# Editing an antibody Fv against a four helix bundle protein

The target is a four helix bundle protein from Flavobacteriaceae.

Target sequence: MQFTFSEKYKDNVILKETFEFAVAIVLYAEKLEEKRKFVLANQILKSATSIGANAKEAQNAESSADFIHKMKIALKEADETEYWLFVCQQ

Starting antibody, numbered sequentially along each chain: VH: EVQLLESGGGLVQPGGSLRLSCAASGFTFSVYDMNWVRQAPGKGLEWVSSISSNGGSTYYADSLKGRFTISRDNSKNTLYLQMNSLRAEDTAVYYCARELFTLFDIWGQGTLVTVSS VL: QSVLTQPPSASGTPGQRVTISCTGTSSNMPDGAFVSWYQQLPGTAPKLLIYGNDTRPSGVPNRFSGSKSGTSASLAISGLRSEDFADYYCGTVQQSDTTAVFGGGTRLEIK

Folding the sequences together gives this model.
Amino acid sequence: MQFTFSEKYKDNVILKETFEFAVAIVLYAEKLEEKRKFVLANQILKSATSIGANAKEAQNAESSADFIHKMKIALKEADETEYWLFVCQQ
Amino acid sequence: EVQLLESGGGLVQPGGSLRLSCAASGFTFSVYDMNWVRQAPGKGLEWVSSISSNGGSTYYADSLKGRFTISRDNSKNTLYLQMNSLRAEDTAVYYCARELFTLFDIWGQGTLVTVSS
Amino acid sequence: QSVLTQPPSASGTPGQRVTISCTGTSSNMPDGAFVSWYQQLPGTAPKLLIYGNDTRPSGVPNRFSGSKSGTSASLAISGLRSEDFADYYCGTVQQSDTTAVFGGGTRLEIK
Repeated sequence: MQFTFSEKYKDNVILKETFEFAVAIVLYAEKLEEKRKFVLANQILKSATSIGANAKEAQNAESSADFIHKMKIALKEADETEYWLFVCQQ
Repeated sequence: EVQLLESGGGLVQPGGSLRLSCAASGFTFSVYDMNWVRQAPGKGLEWVSSISSNGGSTYYADSLKGRFTISRDNSKNTLYLQMNSLRAEDTAVYYCARELFTLFDIWGQGTLVTVSS
Repeated sequence: QSVLTQPPSASGTPGQRVTISCTGTSSNMPDGAFVSWYQQLPGTAPKLLIYGNDTRPSGVPNRFSGSKSGTSASLAISGLRSEDFADYYCGTVQQSDTTAVFGGGTRLEIK
């Protein structure tokens, strides 16, 4: 299996962005808990930990296909998290 | 307030055993992987062990040679380290740390284990 | 156990900029690895300073910055202050089995 430099660099950037998004959302959920918004905080936390867990699995992927699969799961969870963040702003 | 508080350290003779505890509060303990990291006096940080959020996977530094067992009780928000067959080189402050995917964002204050005759 | 390589000490004067290096191998700091930095003030537990190679958590001043290139990472501290006297550690989670490795630590002295 051989990757071009741009493909390898792109995967690393996507992983970094995904982990940092998950970190930011976890920290935001903890601020919601400080404000006693526990139901919303719990929903956001579950989504963010799932994003991080799937990105971690993608980091250890054995093939390009396995990597893409794990990242698709993480990105789907990120889309759901954006919905919950929209709800939090109401 | 997010906090981790270690306990169970003390003076023990070589070959002895200790069980360390880490009490978590202020966050949903059950969703985080947890770790033990130790620091011998005047030395750097050394990773010891990790356990997955549900307790299903455990990992250990090779230097432990199967002498330590990490565990957790999510119903009590508590992380444990069972240390057996202790040696002088196990003398260290033991920290518990919350893993946030690729980093350790919350650390306890540590508990001192001294292994000495 | 593998260790990331850091200089054992560094020093500077107030207002100066210093850098602290962290060097690994292709096995413990591969191209896709993410480096974190921790500050340990005397007598205290480590505190997260930088993650994801170059990202500051909330509350960390922008005079702290990080970078990574290949198997090397660097922490830069500008505008040095006396309260920056601490030990600094780099760390990364190992790709192969989700274990962690730390650097040996750098003692920063402010003269």

Every structure and change in binding described here is predicted, not measured.

## Heavy arginine 98 to histidine, light threonine 98 to glutamine

Q: Heavy Arg98 forms a salt bridge with target Glu30, and light Thr98 grazes target Lys56. Will the target be bound less tightly after these edits?

A: Yes, less tightly, the prediction says. No reliable pose emerges. Histidine, shorter and mostly neutral, probably cannot maintain the bridge. The starting antibody remains the working design.

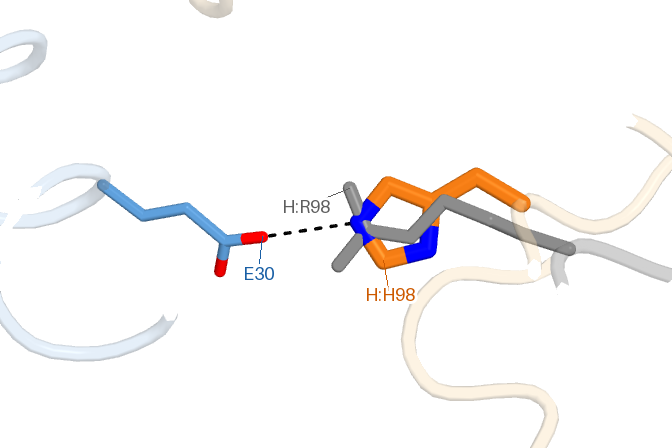
Heavy arginine 98 to histidine beside target Glu30, with the old side chain gray, the new one orange and the target blue. Only one of the repeated predictions is pictured each time, with dashes for its possible hydrogen bonds; the text follows the consensus of the predictions, so the two can differ.

## Heavy phenylalanine 101 to tyrosine, heavy threonine 102 to isoleucine

Q: In CDR-H3, heavy Phe101 nestles among target Phe19, Ala22, Val23, Val26, Thr49 and Gly52, while heavy Thr102 meets Phe19. Do these edits reduce affinity?

A: Yes, they reduce predicted affinity and are dropped. The binding geometry is uncertain. Tyrosine's hydroxyl may be costly to bury in this largely nonpolar patch, or isoleucine may crowd the loop.

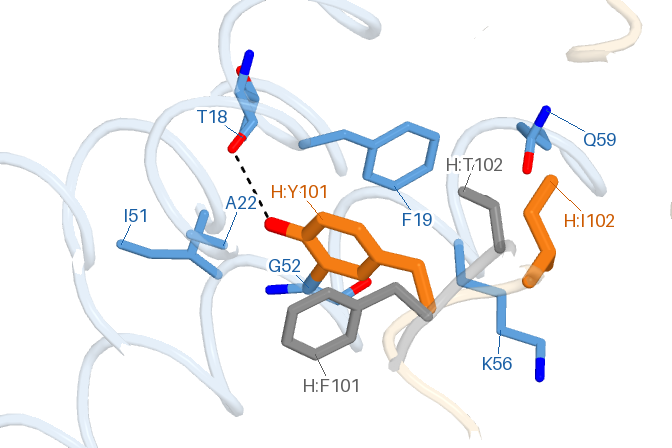
Heavy phenylalanine 101 to tyrosine and threonine 102 to isoleucine, near target Phe19, Ala22 and Gly52.

## Heavy phenylalanine 101 to asparagine, light tyrosine 51 to tryptophan

Q: Heavy Phe101 fills that patch, and light Tyr51, a framework residue, rests on target Val23. Is this variant a better binder, worse or equivalent?

A: A far worse binder in the prediction, with no dependable pose. Small, polar asparagine likely forfeits the ring's packing, though tryptophan's bulk could also interfere.

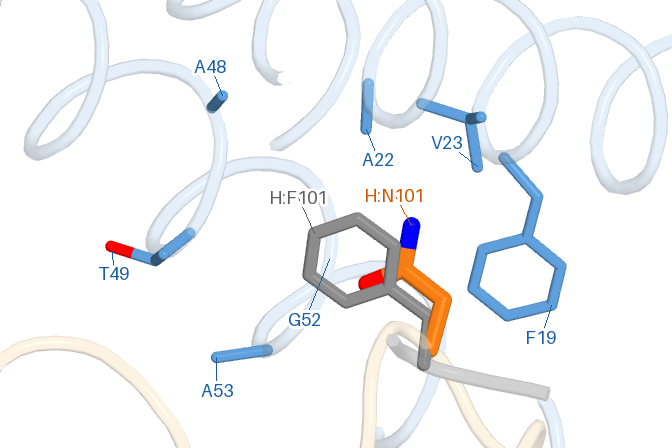
Heavy phenylalanine 101 to asparagine, near target Phe19, Val23 and Thr49.

## Heavy valine 31 to alanine, light glycine 52 to tyrosine

Q: Heavy Val31 lies against target Leu45 and Thr49, while light Gly52 scarcely reaches target Lys16 and Glu20. Do these edits reduce binding?

A: No, predicted binding increases, and both enter the working design. Light Tyr52 spreads across target Lys16, Phe19, Glu20 and Val23, and heavy Ala31 keeps only Leu45. The added surface may outweigh losses elsewhere: heavy Glu99's salt bridge to target Lys56, heavy Thr102's packing and light Asp31's backbone hydrogen bond to target Asn12.

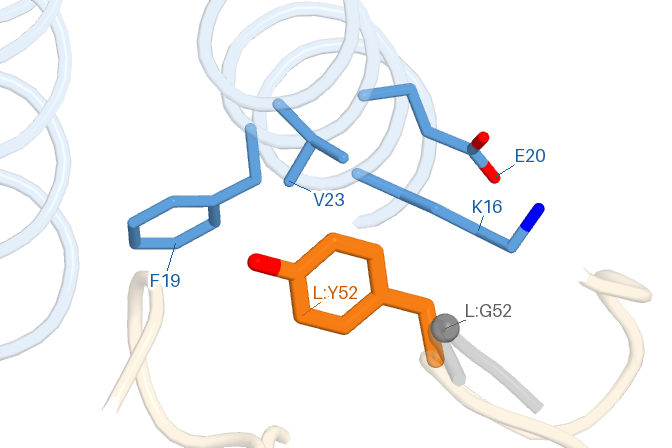
Light glycine 52 to tyrosine, near target Lys16, Phe19, Glu20 and Val23.

## Heavy arginine 98 to serine, heavy leucine 100 to tyrosine

Q: Heavy Arg98 pairs with target Glu30, and heavy Leu100 covers target Val23 and Val26. I'm considering ordering this variant. Does it bind better or worse than the working design?

A: Far worse; predicted binding drops sharply. The contacts cannot be placed reliably, but serine has no charge to offer Glu30, and tyrosine may fit the valines poorly.

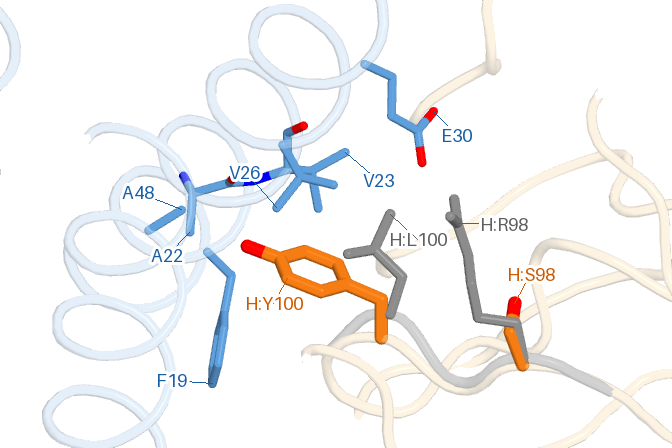
Heavy arginine 98 to serine and leucine 100 to tyrosine, overlaid on the earlier pose near target Val23, Val26 and Glu30.

## Heavy phenylalanine 27 to asparagine, light aspartate 54 to glutamate

Q: Heavy Phe27 brushes target Glu30 and Glu33. Light Asp54 bridges to target Lys16, close to like-charged Glu20. Will the target be bound less tightly?

A: Yes, less tightly, as modelled. Light Glu54 keeps the bridge and packs against Lys16, but heavy Asn27 only skims target Glu33 and Phe38, and heavy Thr28 loses a hydrogen bond to Glu33. Removing the ring may unsettle CDR-H1.

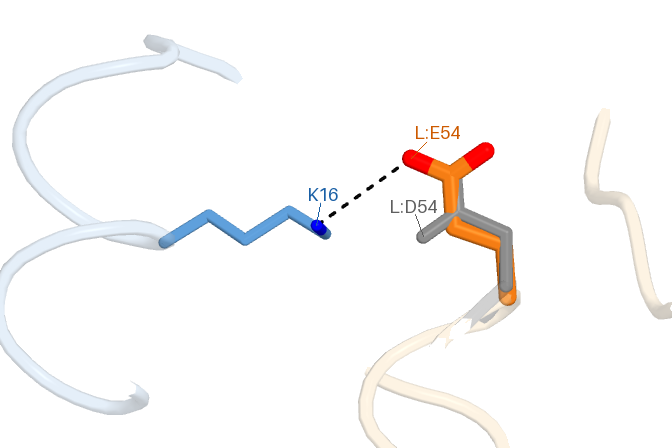
Light aspartate 54 to glutamate, beside target Lys16.

## Heavy phenylalanine 101 to glycine, light phenylalanine 34 to methionine

Q: Heavy Phe101 occupies the nonpolar patch, and light Phe34 leans on target Leu15, Lys16 and Phe19. Do these edits reduce affinity?

A: Yes, predicted affinity falls greatly, and no clear pose remains. Losing both rings probably strips away much of the packing around target Phe19.

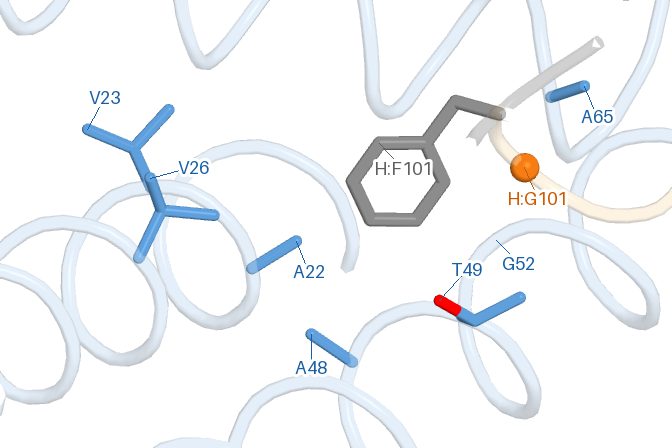
Heavy phenylalanine 101 to glycine, near target Ala22, Val23 and Val26.

## Light phenylalanine 34 to valine, light glutamine 95 to tyrosine

Q: Light Phe34 covers target Leu15, Lys16 and Phe19. Light Gln95 touches target Gln59 and makes a backbone hydrogen bond to Asn60. Better binder, worse or equivalent?

A: A much worse predicted binder, with an uncertain placement. Valine may be too short to replace the ring, and tyrosine too bulky for this part of CDR-L3.

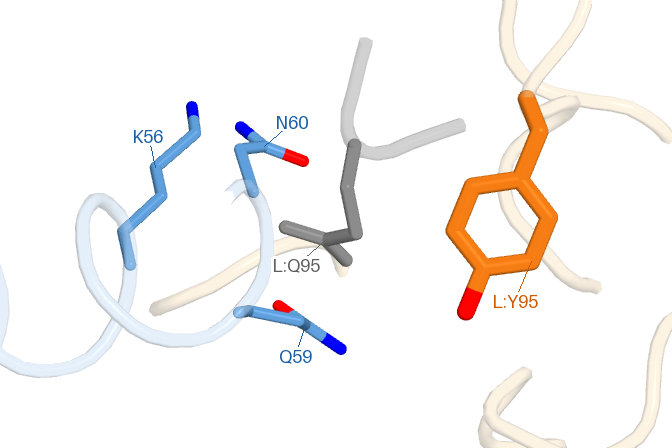
Light glutamine 95 to tyrosine, overlaid on the earlier pose near target Lys56, Gln59 and Asn60.

## Heavy glycine 26 to arginine, heavy arginine 98 to glutamate

Q: Heavy Gly26 just reaches target Glu33, and heavy Arg98 bridges to target Glu30. Do these edits reduce binding?

A: Yes, computed binding drops steeply, leaving no trustworthy pose. Heavy Glu98 likely repels Glu30, and the added arginine evidently does not compensate.

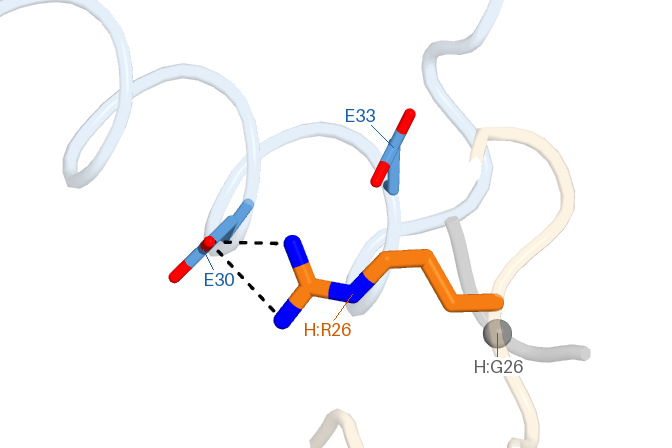
Heavy glycine 26 to arginine, near target Glu30 and Glu33.

## Heavy phenylalanine 101 to tryptophan, light glutamine 95 to threonine

Q: Heavy Phe101 sits between the target helices bearing Phe19 and Gly52, and light Gln95 meets target Gln59 and Asn60. If I order this variant, should I expect better or worse binding?

A: Better; predicted binding improves, and both edits are kept. Heavy Trp101 retains the old contacts and reaches target Ala48, while light Thr95 adds a hydrogen bond to Asn60. The target's small alanines and glycine plausibly leave room for a larger ring, though either edit could supply the gain.

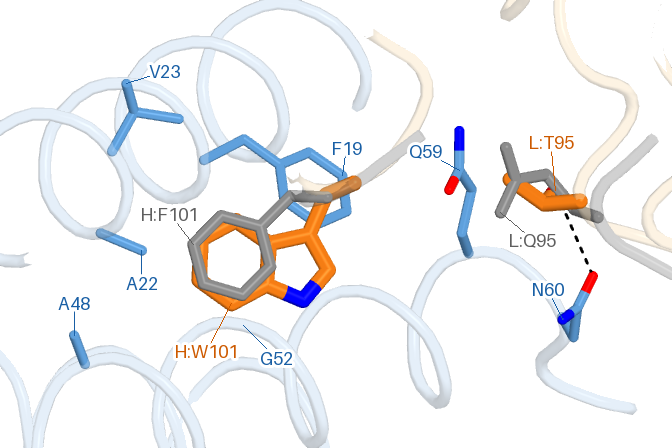
Heavy phenylalanine 101 to tryptophan and light glutamine 95 to threonine, near target Phe19, Ala48, Gln59 and Asn60.

## Light aspartate 31 to leucine, light tyrosine 51 to phenylalanine

Q: Light Asp31 grazes target Tyr9 and Asn12, and light Tyr51 contacts target Val23. Will the target be bound less tightly?

A: Yes, far less tightly in the prediction, with no settled pose. Both edits remove polar groups, but the old contacts do not explain so large a loss.

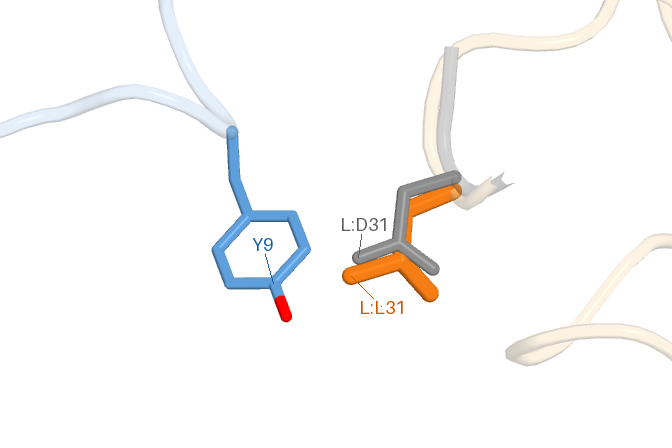
Light aspartate 31 to leucine, overlaid on the earlier pose beside target Tyr9.

## Heavy alanine 31 to threonine, heavy aspartate 33 to alanine

Q: Heavy Ala31 rests on target Leu45, and heavy Asp33 lightly touches target Lys56. Do these edits reduce affinity?

A: Yes, expected affinity is much lower, and the pose is unresolved. Asp33 bridges to Lys56 in the starting antibody, so its charge may still matter. Threonine may also suit Leu45 less well.

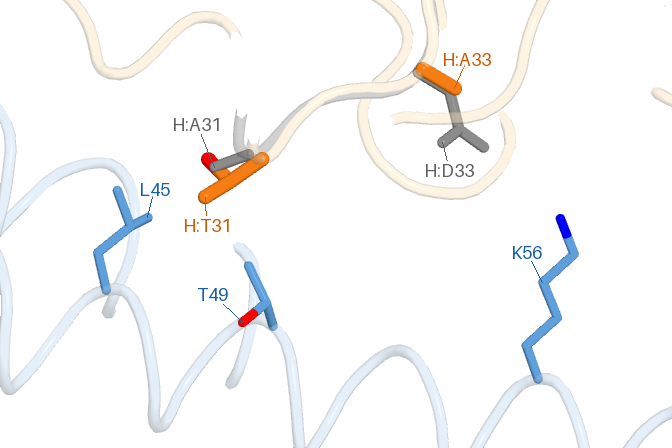
Heavy alanine 31 to threonine and aspartate 33 to alanine, overlaid on the earlier pose near target Leu45, Thr49 and Lys56.

## Heavy threonine 28 to serine, light tyrosine 52 to arginine

Q: Heavy Thr28 hydrogen bonds to target Glu33 and touches Leu45. Light Tyr52 spans target Lys16, Phe19, Glu20 and Val23. Is the variant better, worse or equivalent?

A: Far worse, as computed, and its contacts are uncertain. Serine lacks a methyl group that may support packing, and arginine could be repelled by Lys16.

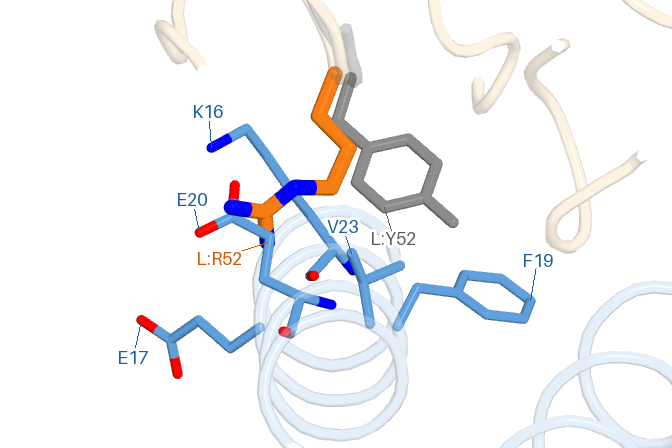
Light tyrosine 52 to arginine, overlaid on the earlier pose near target Lys16, Phe19 and Glu20.

## Heavy tyrosine 32 to phenylalanine, light serine 96 to lysine

Q: Heavy Tyr32 lies against target Val26, and light Ser96 skims target Asn60. Do these edits reduce binding?

A: No, they increase predicted binding and join the working design. Heavy Phe32 still meets Val26, while light Lys96 makes no lasting target contact. Shedding the hydroxyl may suit the nonpolar surface, but the contacts show no clear cause.

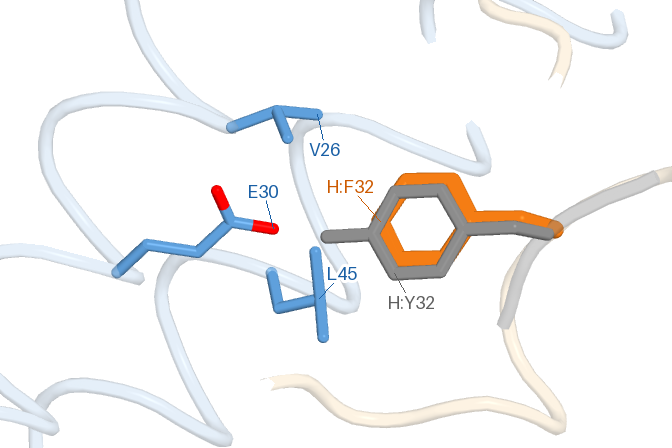
Heavy tyrosine 32 to phenylalanine, near target Val26, Glu30 and Leu45.

## Heavy threonine 28 to phenylalanine, light aspartate 31 to proline

Q: Heavy Thr28 engages target Glu33 and Leu45, and light Asp31 brushes target Lys8 and Asn12. Before I order it, does this variant bind better or worse than the working design?

A: Much worse; modelled binding plunges. Heavy Phe28 packs against target Glu33, Ala41, Asn42 and Leu45, light Pro31 grazes target Asp11, and light Thr95 regains a hydrogen bond to target Asn60. Losing the hydrogen bond to Glu33, or constraining CDR-L1 with proline, may outweigh those gains.

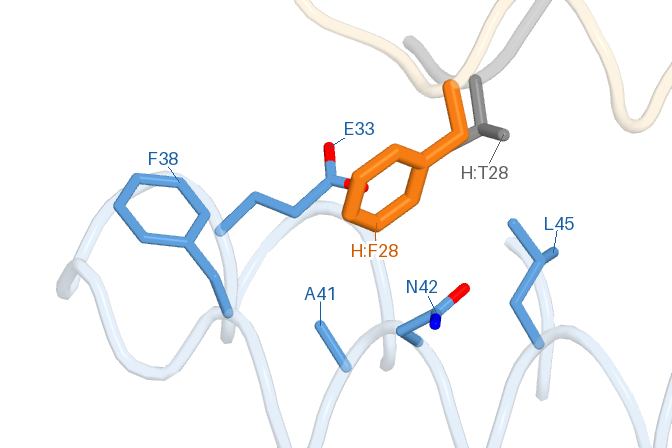
Heavy threonine 28 to phenylalanine, near target Glu33, Ala41, Asn42 and Leu45.

## Heavy leucine 100 to glutamate, light phenylalanine 34 to leucine

Q: Heavy Leu100 sits on target Val23, and light Phe34 on target Leu15, Lys16 and Phe19. Will the target be bound less tightly?

A: Yes, far less tightly by prediction, with no convincing pose. Burying a charge against valine is probably costly, and leucine may not reproduce the ring's flat packing.

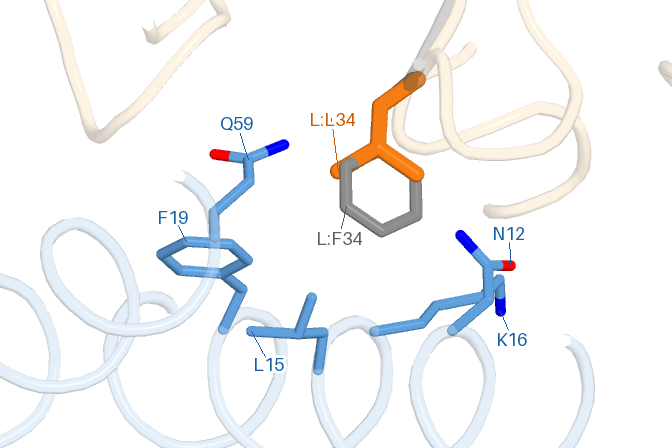
Light phenylalanine 34 to leucine, overlaid on the earlier pose near target Leu15, Lys16 and Phe19.

## Light phenylalanine 34 to tyrosine, light threonine 95 to valine

Q: Light Phe34 contacts target Leu15, Lys16 and Phe19, and light Thr95 touches target Gln59. Do these edits reduce affinity?

A: Yes, they greatly reduce predicted affinity. Light Tyr34 loses Leu15, while light Val95 meets target Lys56 and Gln59. Heavy Thr28 loses its bond to target Glu33, and heavy Ala31 leaves target Leu45. Adding one hydroxyl and removing another may shift how the whole antibody sits.

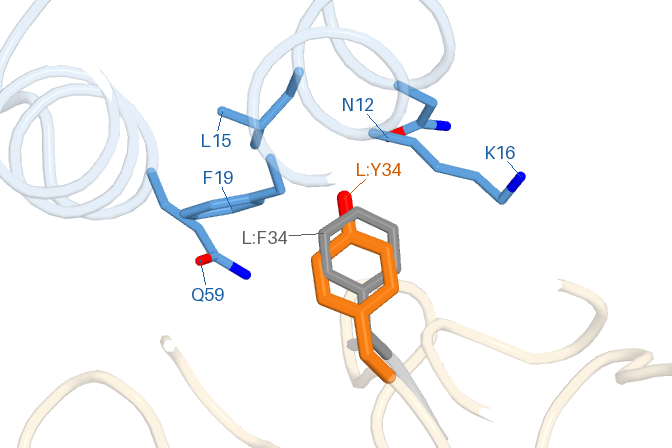
Light phenylalanine 34 to tyrosine, near target Leu15, Lys16 and Phe19.

## Light tyrosine 52 to glycine, light proline 57 to phenylalanine

Q: In CDR-L2, light Tyr52 covers target Lys16, Phe19, Glu20 and Val23, while light Pro57 has no consistent contact. Better binder, worse or equivalent?

A: A better predicted binder, so both edits stay. Light Gly52 only grazes Lys16 and Glu20, but light Phe57 reaches target Leu27. Heavy Phe32, heavy Thr102 and light Tyr51 gain packing on target Leu45, Phe19 and Glu20, respectively. These contacts may more than replace the tyrosine's.

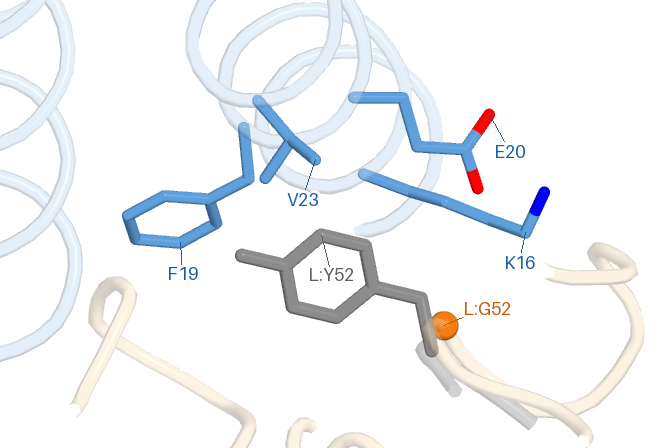
Light tyrosine 52 to glycine, near target Lys16, Phe19, Glu20 and Val23.

## The final design and what the target wants

This last variant is the best overall, predicted to bind far better than the start. It carries heavy Ala31, Phe32 and Trp101 with light Phe57, Thr95 and Lys96, and light position 52 is glycine again.

Final sequence: VH: EVQLLESGGGLVQPGGSLRLSCAASGFTFSAFDMNWVRQAPGKGLEWVSSISSNGGSTYYADSLKGRFTISRDNSKNTLYLQMNSLRAEDTAVYYCARELWTLFDIWGQGTLVTVSS VL: QSVLTQPPSASGTPGQRVTISCTGTSSNMPDGAFVSWYQQLPGTAPKLLIYGNDTRFSGVPNRFSGSKSGTSASLAISGLRSEDFADYYCGTVQTKDTTAVFGGGTRLEIK

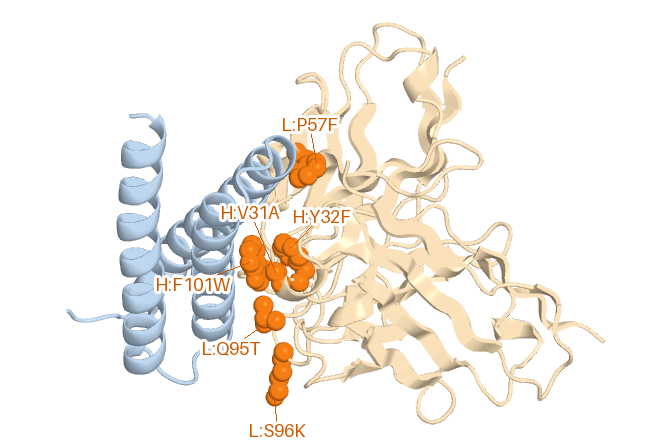
The final complex, with the target pale blue, the binder pale orange and side chains that differ from the start as orange spheres.

Because the edits come in pairs, preferences at single positions are inferences. The predictions favor a nonpolar center: tryptophan at heavy 101 between the target helices, leucine at heavy 100 on target Val23, and phenylalanine at light 34 against target Leu15 and Phe19. Phenylalanines at heavy 32 and light 57 extend this packing, while alanine suffices at heavy 31.

Around that center, they favor matched polar partners. Heavy Arg98 pairs with target Glu30, heavy Glu99 with target Lys56, and light Asp54 with target Lys16. Threonines supply hydrogen bonds from heavy 28 to target Glu33, light 55 to target Lys16 and Glu20, and light 95 to target Asn60.

The predictions disfavor variants that shrink heavy 101 or give it a hydroxyl, remove the charge at heavy 98 or heavy 33, put a charge at heavy 100, or replace heavy Thr28, light Asp31 or light Phe34.